Interviewer: The target is a polymerase beta domain protein from the Parcubacteria group, possibly just one domain of it.

Target sequence: MKIVEIRRKTAPVFEAYNVKFAGLFGSYARGKPGTRSDIDIAVILGPDADLFDFVGLKLDLRKVLKKPVDLVTYRTMYPYVKRSAKRGMKKLYGQTAH

Starting minibinder: SLLSDKELKRIISKFDDVYASIKDSKEGAKKLSEVLKELEKMSNEQLKQLFNRMAGPKPFLKFVKKLFKVIPGVDKKTQERIIKKIEEVIAQ

Predicted structure:
């Protein structure tokens, strides 16, 4: 599954959850996923989102992608995930933080 | 010792399964009880790893409290013990 397809399938889900930003990282962002690789996604949620919204988002992403999804919030993405994100994250949705 | 990334993902997956079972309160309570047993076995450092992976300590406590409200069938003493354990780690 390539990034264009991931972007297309996930955009309606990110919109429904009022996601501010979503980025693809890890093996799928590098174009070298194994057969059992999770799709690694980092998100920034709106200020009123709770962990129920986060888990619901994760499960709905798994439904549309029909693959395991590892979802993290950008704010809790420390330390090795932040390093990986800086080196190869590809935007899926929304505006990047400046 | 600290939990591996694979072990953290496994524990988080059990919370995902609890969430997915909210509408079936018997199955939800069973799955919630199982993951709570795993939480009780975790050291303070392992709990900090889990909190940080899921959204941080205060959002995690709020999530667990909300699970107790929407999934009947976990006894009050177990709920209080789990909440106290999380609060003690946060207070460090």
């Amino acid at each position: 599954m390539k990034i264009v397809e991931i972007r297309r399938k996930t955009a309606p889900v990110f919109e429904a959850y009022n996601v501010k930003f979503a980025g693809l990282f890890g093996s799928y962002a590098r174009g070298k996923p194994g057969t059992r690789s999770d799709i690694d996604i980092a998100v920034i949620l709106g200020p009123d989102a709770d962990l129920f919204d986060f888990v619901g988002l994760k499960l709905d992403l798994r439904k549309v992608l029909k693959k395991p999804v590892d979802l993290v919030t950008y704010r809790t993405m420390y330390p090795y995930v932040k390093r990986s994100a800086k080196r190869g994250m590809k935007k899926l949705y929304g505006q990047t933080a400046h | 010792s600290l939990l591996s990334d694979k072990e953290l993902k496994r524990i988080i997956s059990k919370f995902d399964d609890v969430y997915a079972s909210i509408k079936d309160s018997k199955e939800g309570a069973k799955k919630l009880s199982e993951v709570l047993k795993e939480l009780e076995k975790m050291s303070n450092e392992q709990l900090k790893q889990l909190f940080n992976r899921m959204a941080g300590p205060k959002p995690f406590l709020k999530f667990v409290k909300k699970l107790f409200k929407v999934i009947p069938g976990v006894d009050k003493k177990t709920q209080e013990r789990i909440i106290k354990k999380i609060e003690e780690v946060i207070a460090q």

Designer: All structures and binding outcomes here are computed, with no experiment behind them.

Interviewer: Do D16E, P59A and K66E together reduce the binder's affinity? D16, in helix 1, forms salt bridges with target K58 and R62. In helix 4, P59 grazes target L51, while K66 pairs with target D50 and rests on F52.

Designer: Yes, predicted affinity falls sharply, and no reliable complex emerges. Altering two salt-bridging residues at once may be too much, but I can't separate the three mutations.

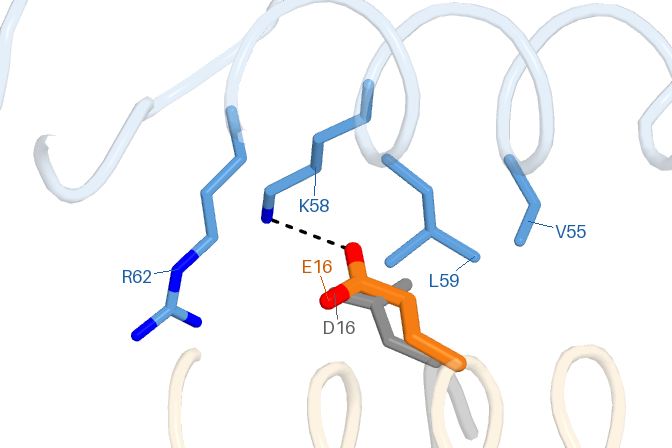
D16E near target V55, K58, L59 and R62, with the old side chain gray, the new one orange and target residues blue. Dashes in these pictures mark polar contacts in a single prediction; the text counts only contacts that most of the models share.

Interviewer: Would K77D strengthen the grip? K77, in binder helix 5, has no lasting contact with the target.

Designer: No, modelled binding stays roughly where it was. Aspartate makes no steady contact either, which probably explains why reversing the charge matters so little.

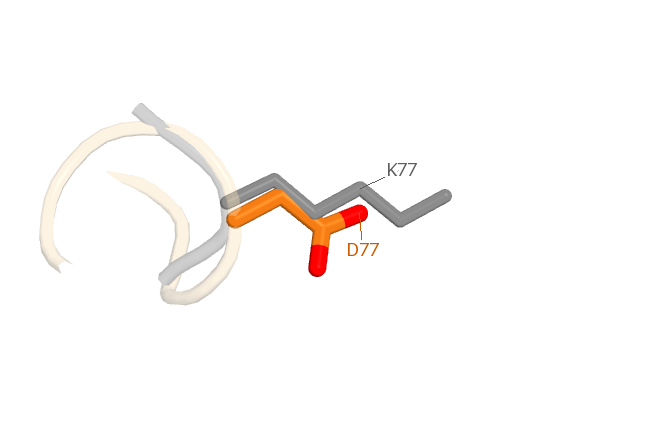
K77D, with no target residue close enough to draw.

Interviewer: M54L, F63H and L67K: keep or toss? M54, in a binder loop, lies against target L51. From helix 4, F63 covers target L51, F52 and V55, and L67 meets F52.

Designer: Toss; predicted binding is far worse, with no dependable placement. Polar histidine and charged lysine plausibly suit that oily patch poorly, though M54L could contribute too.

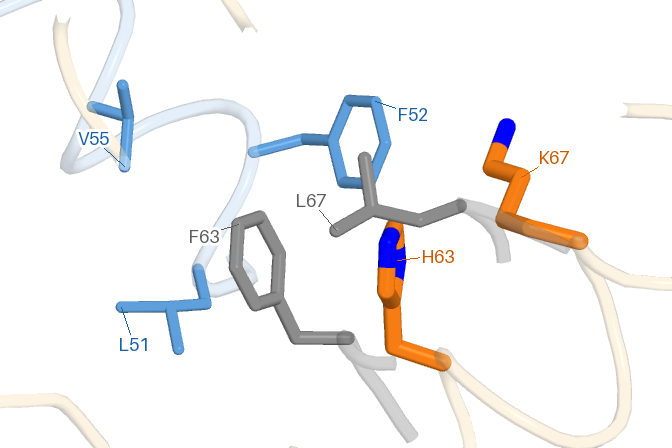
F63H and L67K laid onto the earlier design's pose, beside target L51, F52 and V55.

Interviewer: Is K66E alone predicted to bind more strongly? The lysine touches target D50 and F52.

Designer: No, it appears to bind more weakly. Glutamate still rests on target F52, but the salt bridge to D50 is gone, the likely cost in this setting.

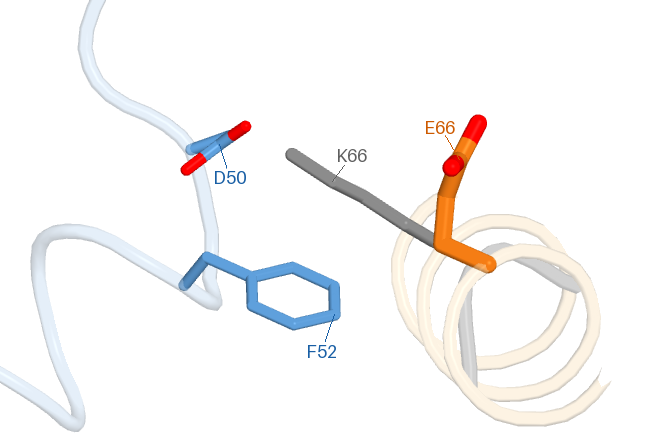
K66E beside target D50 and F52.

Interviewer: Do S13G, E45A and K66R reduce affinity? S13 in helix 1 and E45 in helix 3 have no steady target contacts, while K66 has its salt bridge and packing.

Designer: No, predicted affinity is about the same. Arginine preserves both contacts, with target D50 and F52, as a long, positive side chain might. The other two positions still contact nothing consistently.

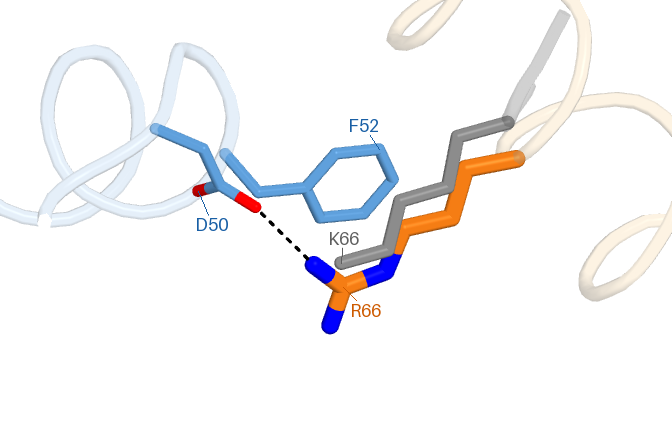
K66R beside target D50 and F52.

Interviewer: Would M54N tighten the hold? That replaces the loop methionine on target L51.

Designer: No, computed binding hardly moves. Asparagine only brushes target L51, F54, T73 and T76, so the methionine's packing seems dispensable. The starting sequence remains the working design.

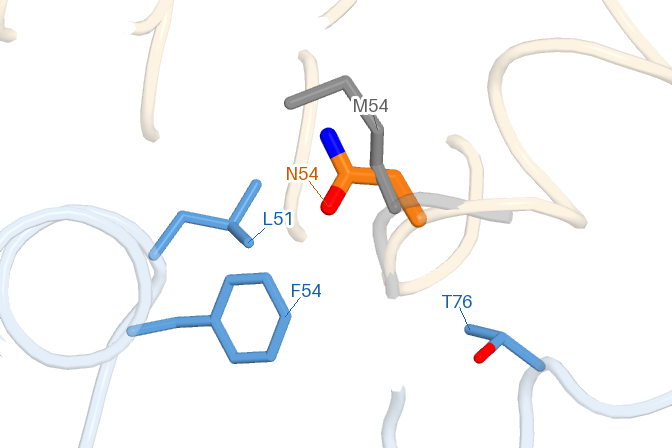
M54N near target L51, F54 and T76.

Interviewer: Keep or toss D16N with N52D? D16 pairs with target K58 and R62, and the binder's N52, in helix 3, skims target T76.

Designer: Toss; the prediction is much worse and gives no trustworthy arrangement. Neutral asparagine can't form aspartate's salt bridges, a plausible cause, but N52D may share the blame.

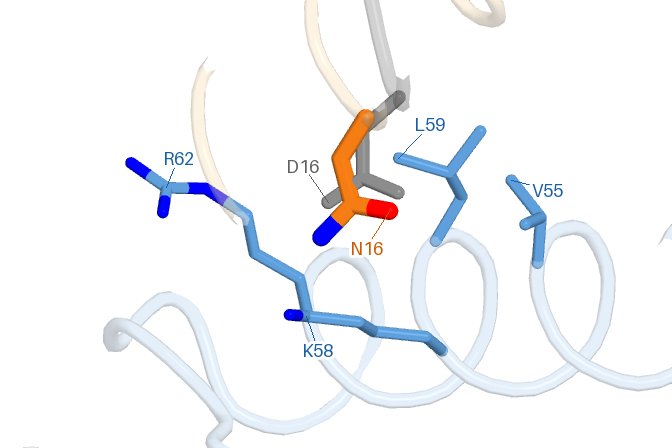
D16N near target V55, K58, L59 and R62.

Interviewer: Is the F63M, K66Y, V70E variant predicted to bind more strongly? All three binder residues sit in helix 4 against target F52. F63 also meets target L51 and V55, and K66 pairs with D50.

Designer: No, it appears far weaker, without a convincing bound structure. Losing a ring, losing a positive charge and putting an acid beside target F52 could each hurt.

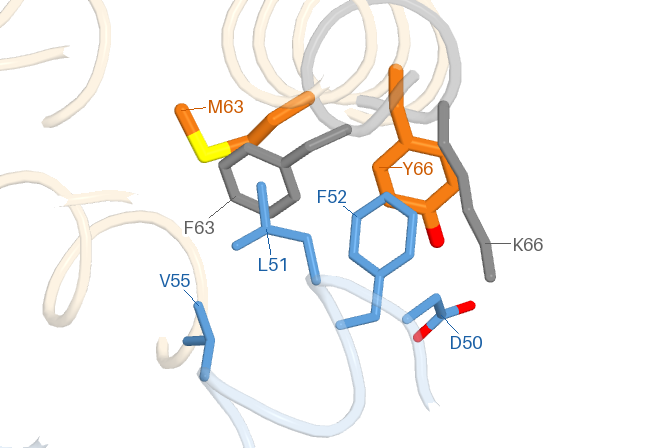
F63M and K66Y near target D50, L51, F52 and V55.

Interviewer: Does A55L reduce affinity? This alanine in the binder loop only just reaches target L51 and T76.

Designer: No, it raises predicted affinity and becomes the working design. Leucine settles against target L51, F54 and T73, apparently filling space alanine leaves open. Binder F60 also gains contact with target L51, while binder F63 loses target V55.

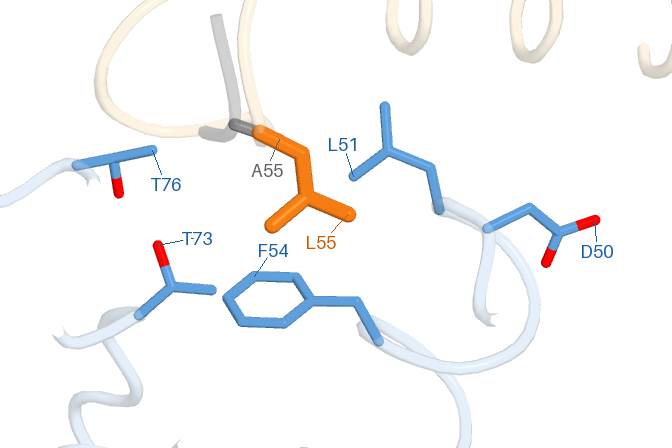
A55L among target D50, L51, F54, T73 and T76.

Interviewer: Would K66W and L67Q strengthen the grip? Both residues lie on target F52, and K66 no longer shows its salt bridge in the working design.

Designer: No, the modelled grip weakens. Tryptophan stays on target F52, but glutamine has no steady contact, and binder I22 loses F52 too. Binder Y19 also leaves target G56. Thinner coverage of F52 may outweigh new contacts from binder A20 to target L59 and binder R53 to target D70.

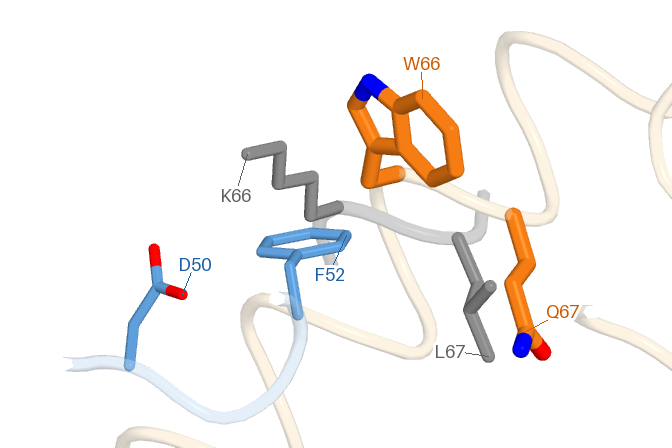
K66W and L67Q near target D50 and F52.

Interviewer: L55M with K66R: keep or toss? Binder L55 sits against target L51, F54 and T73, and K66 against F52.

Designer: Either, since predicted binding is comparable, so the working design stays. Methionine contacts target D50, L51 and F54, and seems a fair substitute for leucine. Arginine keeps target F52 and restores the D50 salt bridge, without a net gain for the pair.

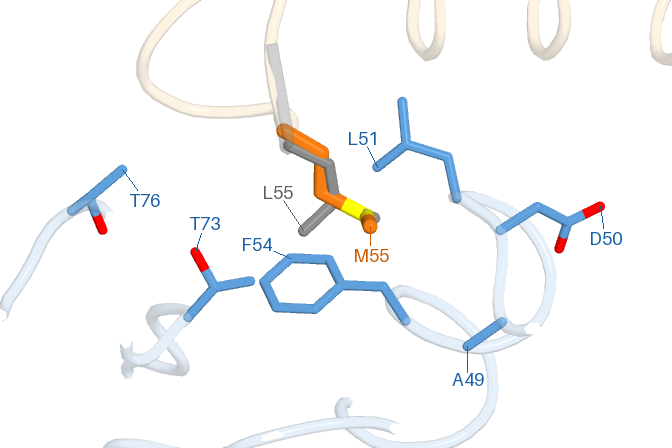
L55M among target A49, D50, L51, F54, T73 and T76.

Interviewer: Is the K66E, V70I variant predicted to bind more strongly? K66 rests on target F52, which binder V70 now scarcely reaches.

Designer: Yes, it appears stronger, and both mutations join the working design. Glutamate and isoleucine both pack against target F52, although binder I22 loses its hold there. Isoleucine's extra carbon may close a gap, and K66E, harmful earlier, now has no salt bridge to break. Neither is tested alone in this background.

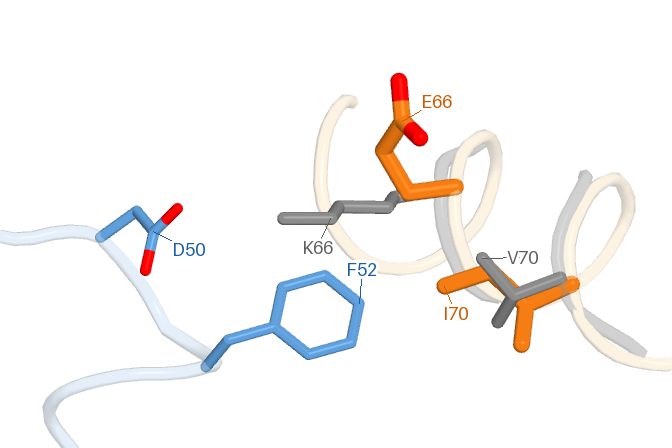
K66E and V70I near target D50 and F52.

Interviewer: Does D16E by itself reduce affinity? The aspartate leans on target K58 and pairs with both K58 and R62.

Designer: Yes, predicted affinity drops. Glutamate keeps target K58 and adds packing on V55, but loses the R62 salt bridge. The charge is unchanged, so aspartate's shorter reach seems better matched to both partners.

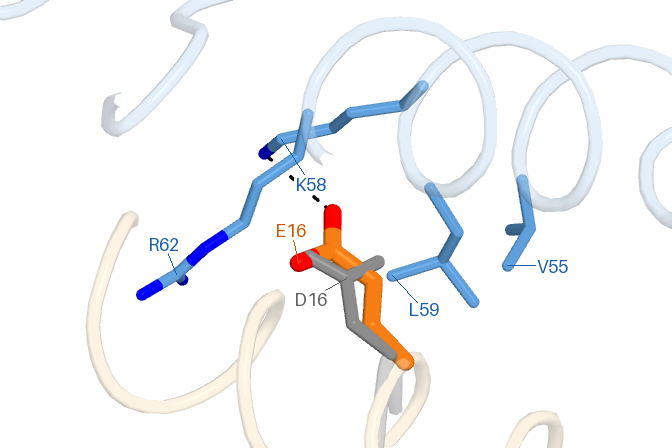
D16E beside target V55, K58, L59 and R62.

Interviewer: Would M54K and F60W improve the hold? M54 in the binder loop and F60 in helix 4 both lie against target L51.

Designer: No, computed binding is about level, and neither is carried forward. The binder sits differently, with both new residues on target F52 and lysine pairing with D50. Those contacts may just offset the ones given up.

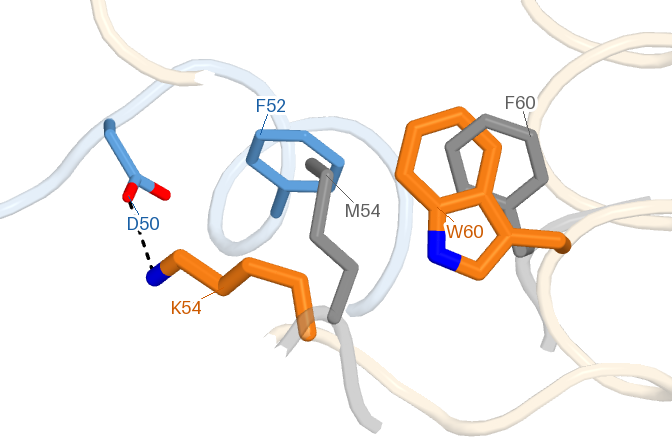
M54K and F60W near target D50 and F52, with the old binder laid onto the new pose.

Interviewer: Keep or toss D16E with E66Q? D16 bridges target K58 and R62, and E66 touches target F52.

Designer: Toss; predicted binding worsens greatly. Glutamate again holds target V55 and K58 but misses R62. The drop exceeds that of D16E alone, suggesting E66Q adds a cost, yet glutamine still rests on target F52, so the contacts don't explain it.

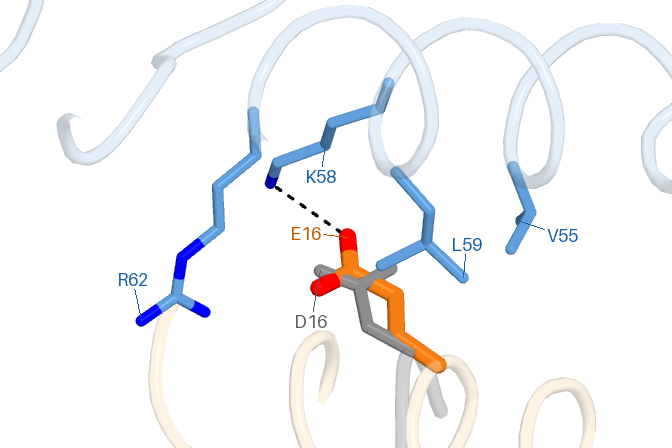
D16E near target V55, K58, L59 and R62.

Interviewer: Is the I22W, R53H, L55Y variant predicted to bind more strongly? Binder loop residue I22 brushes target F52, and R53 in helix 3 brushes target F54. Binder L55 now lies against target D50, L51 and F54.

Designer: No, it appears much weaker, and no reliable complex forms in the model. Tyrosine may be too bulky where leucine and methionine fit, but the other two mutations could equally be responsible.

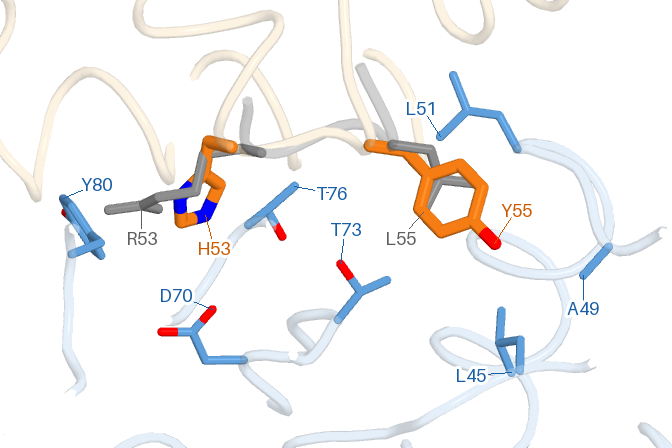
L55Y and R53H near target L45, A49, L51, D70, T73, T76 and Y80.

Interviewer: Do Y19F, E66A and L67I reduce affinity? Y19, in helix 1, spans target F52, V55, G56 and L59, while E66 and L67 meet F52.

Designer: Yes, modelled affinity declines. Phenylalanine keeps tyrosine's contacts and alanine still meets target F52, but isoleucine only grazes it. Branching nearer the backbone may spoil the fit at binder position 67, though that change isn't isolated.

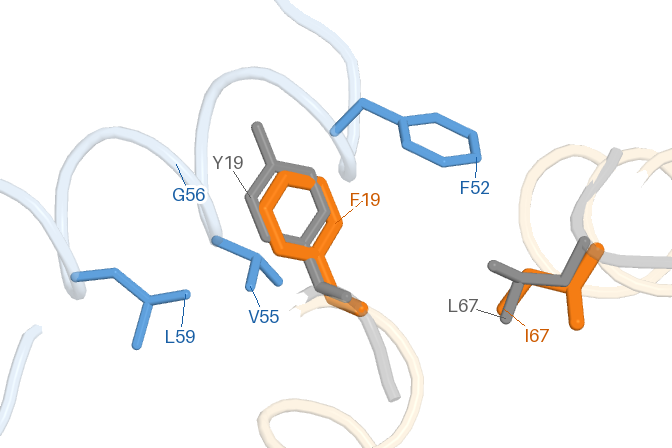
Y19F and L67I near target F52, V55, G56 and L59.

Interviewer: Would M54K, F60Y and E66D strengthen the grip? Binder M54 and F60 rest on target L51, and E66 on target F52.

Designer: No, the predicted grip is far weaker, and the binder shifts position. Lysine pairs with target D50 and meets F52, tyrosine has no lasting contact, and aspartate only skims target V55, K58 and L59. M54K is tolerated alongside F60W, so the trouble more likely involves F60Y or E66D.

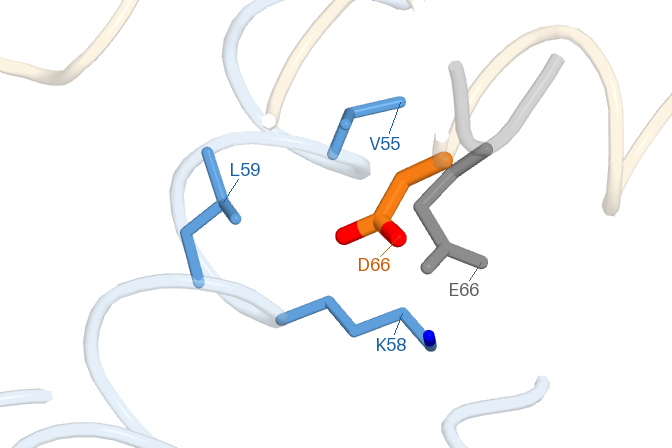
E66D near target V55, K58 and L59, with the old binder laid onto the new pose.

Interviewer: K14M, Y19I and S25K: keep or toss? K14 in helix 1 and S25 in helix 2 have no steady target contact, while Y19 covers target F52, V55, G56 and L59.

Designer: Keep; predicted binding improves, and all three enter the working design. Isoleucine retains target F52, V55 and L59 but not G56, and the other two still make no steady contact. A compact hydrophobe may fit better, or the others may help the binder's fold; the contacts don't settle it.

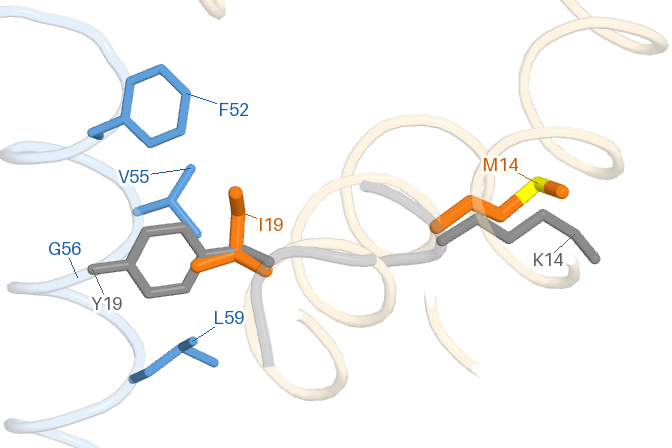
Y19I and K14M, with target F52, V55, G56 and L59.

Interviewer: Which design comes out best overall?

Designer: That one, carrying K14M, Y19I, S25K, A55L, K66E and V70I. It is predicted to bind far better than the start, with a confidently modelled interface.

Final sequence: SLLSDKELKRIISMFDDVIASIKDKKEGAKKLSEVLKELEKMSNEQLKQLFNRMLGPKPFLKFVKELFKIIPGVDKKTQERIIKKIEEVIAQ

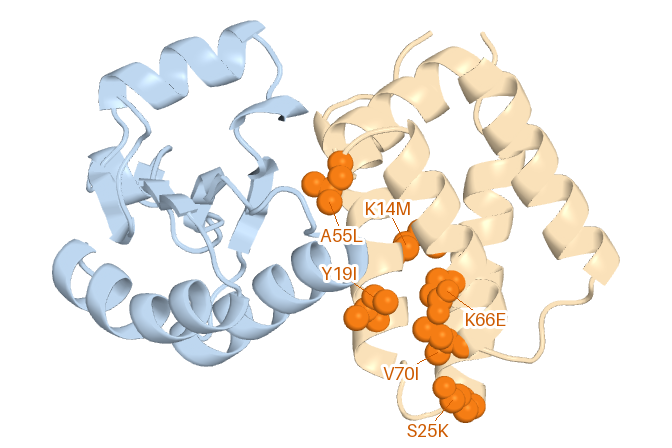
The final complex, with the target pale blue, the binder pale orange and side chains that differ from the start as orange spheres.

Interviewer: So what does this target want from a binder?

Designer: The predictions favor hydrophobic coverage of target L51 and F52, with salt bridges alongside. Binder M54, L55, F60 and F63 cover target L51. Leucine at binder position 55 is the one gain traced to a single mutation, and methionine appears acceptable there, while position 54 tolerates asparagine.

Around target F52, they favor binder I19, F63, L67 and I70, with I19 extending to target V55 and L59. Binder position 66 depends on its setting: lysine or arginine suits the starting design, where it pairs with target D50, but the best design has glutamate resting on F52.

For charge pairing, they favor aspartate at binder position 16, reaching both target K58 and R62. The best design also has binder K9 and R53 paired with target D70.

Avoid lengthening D16, and be wary of neutralizing it, of replacing L67, or of putting polar residues at binder positions 63 and 70. Those last warnings come from combined mutations, so they are less certain.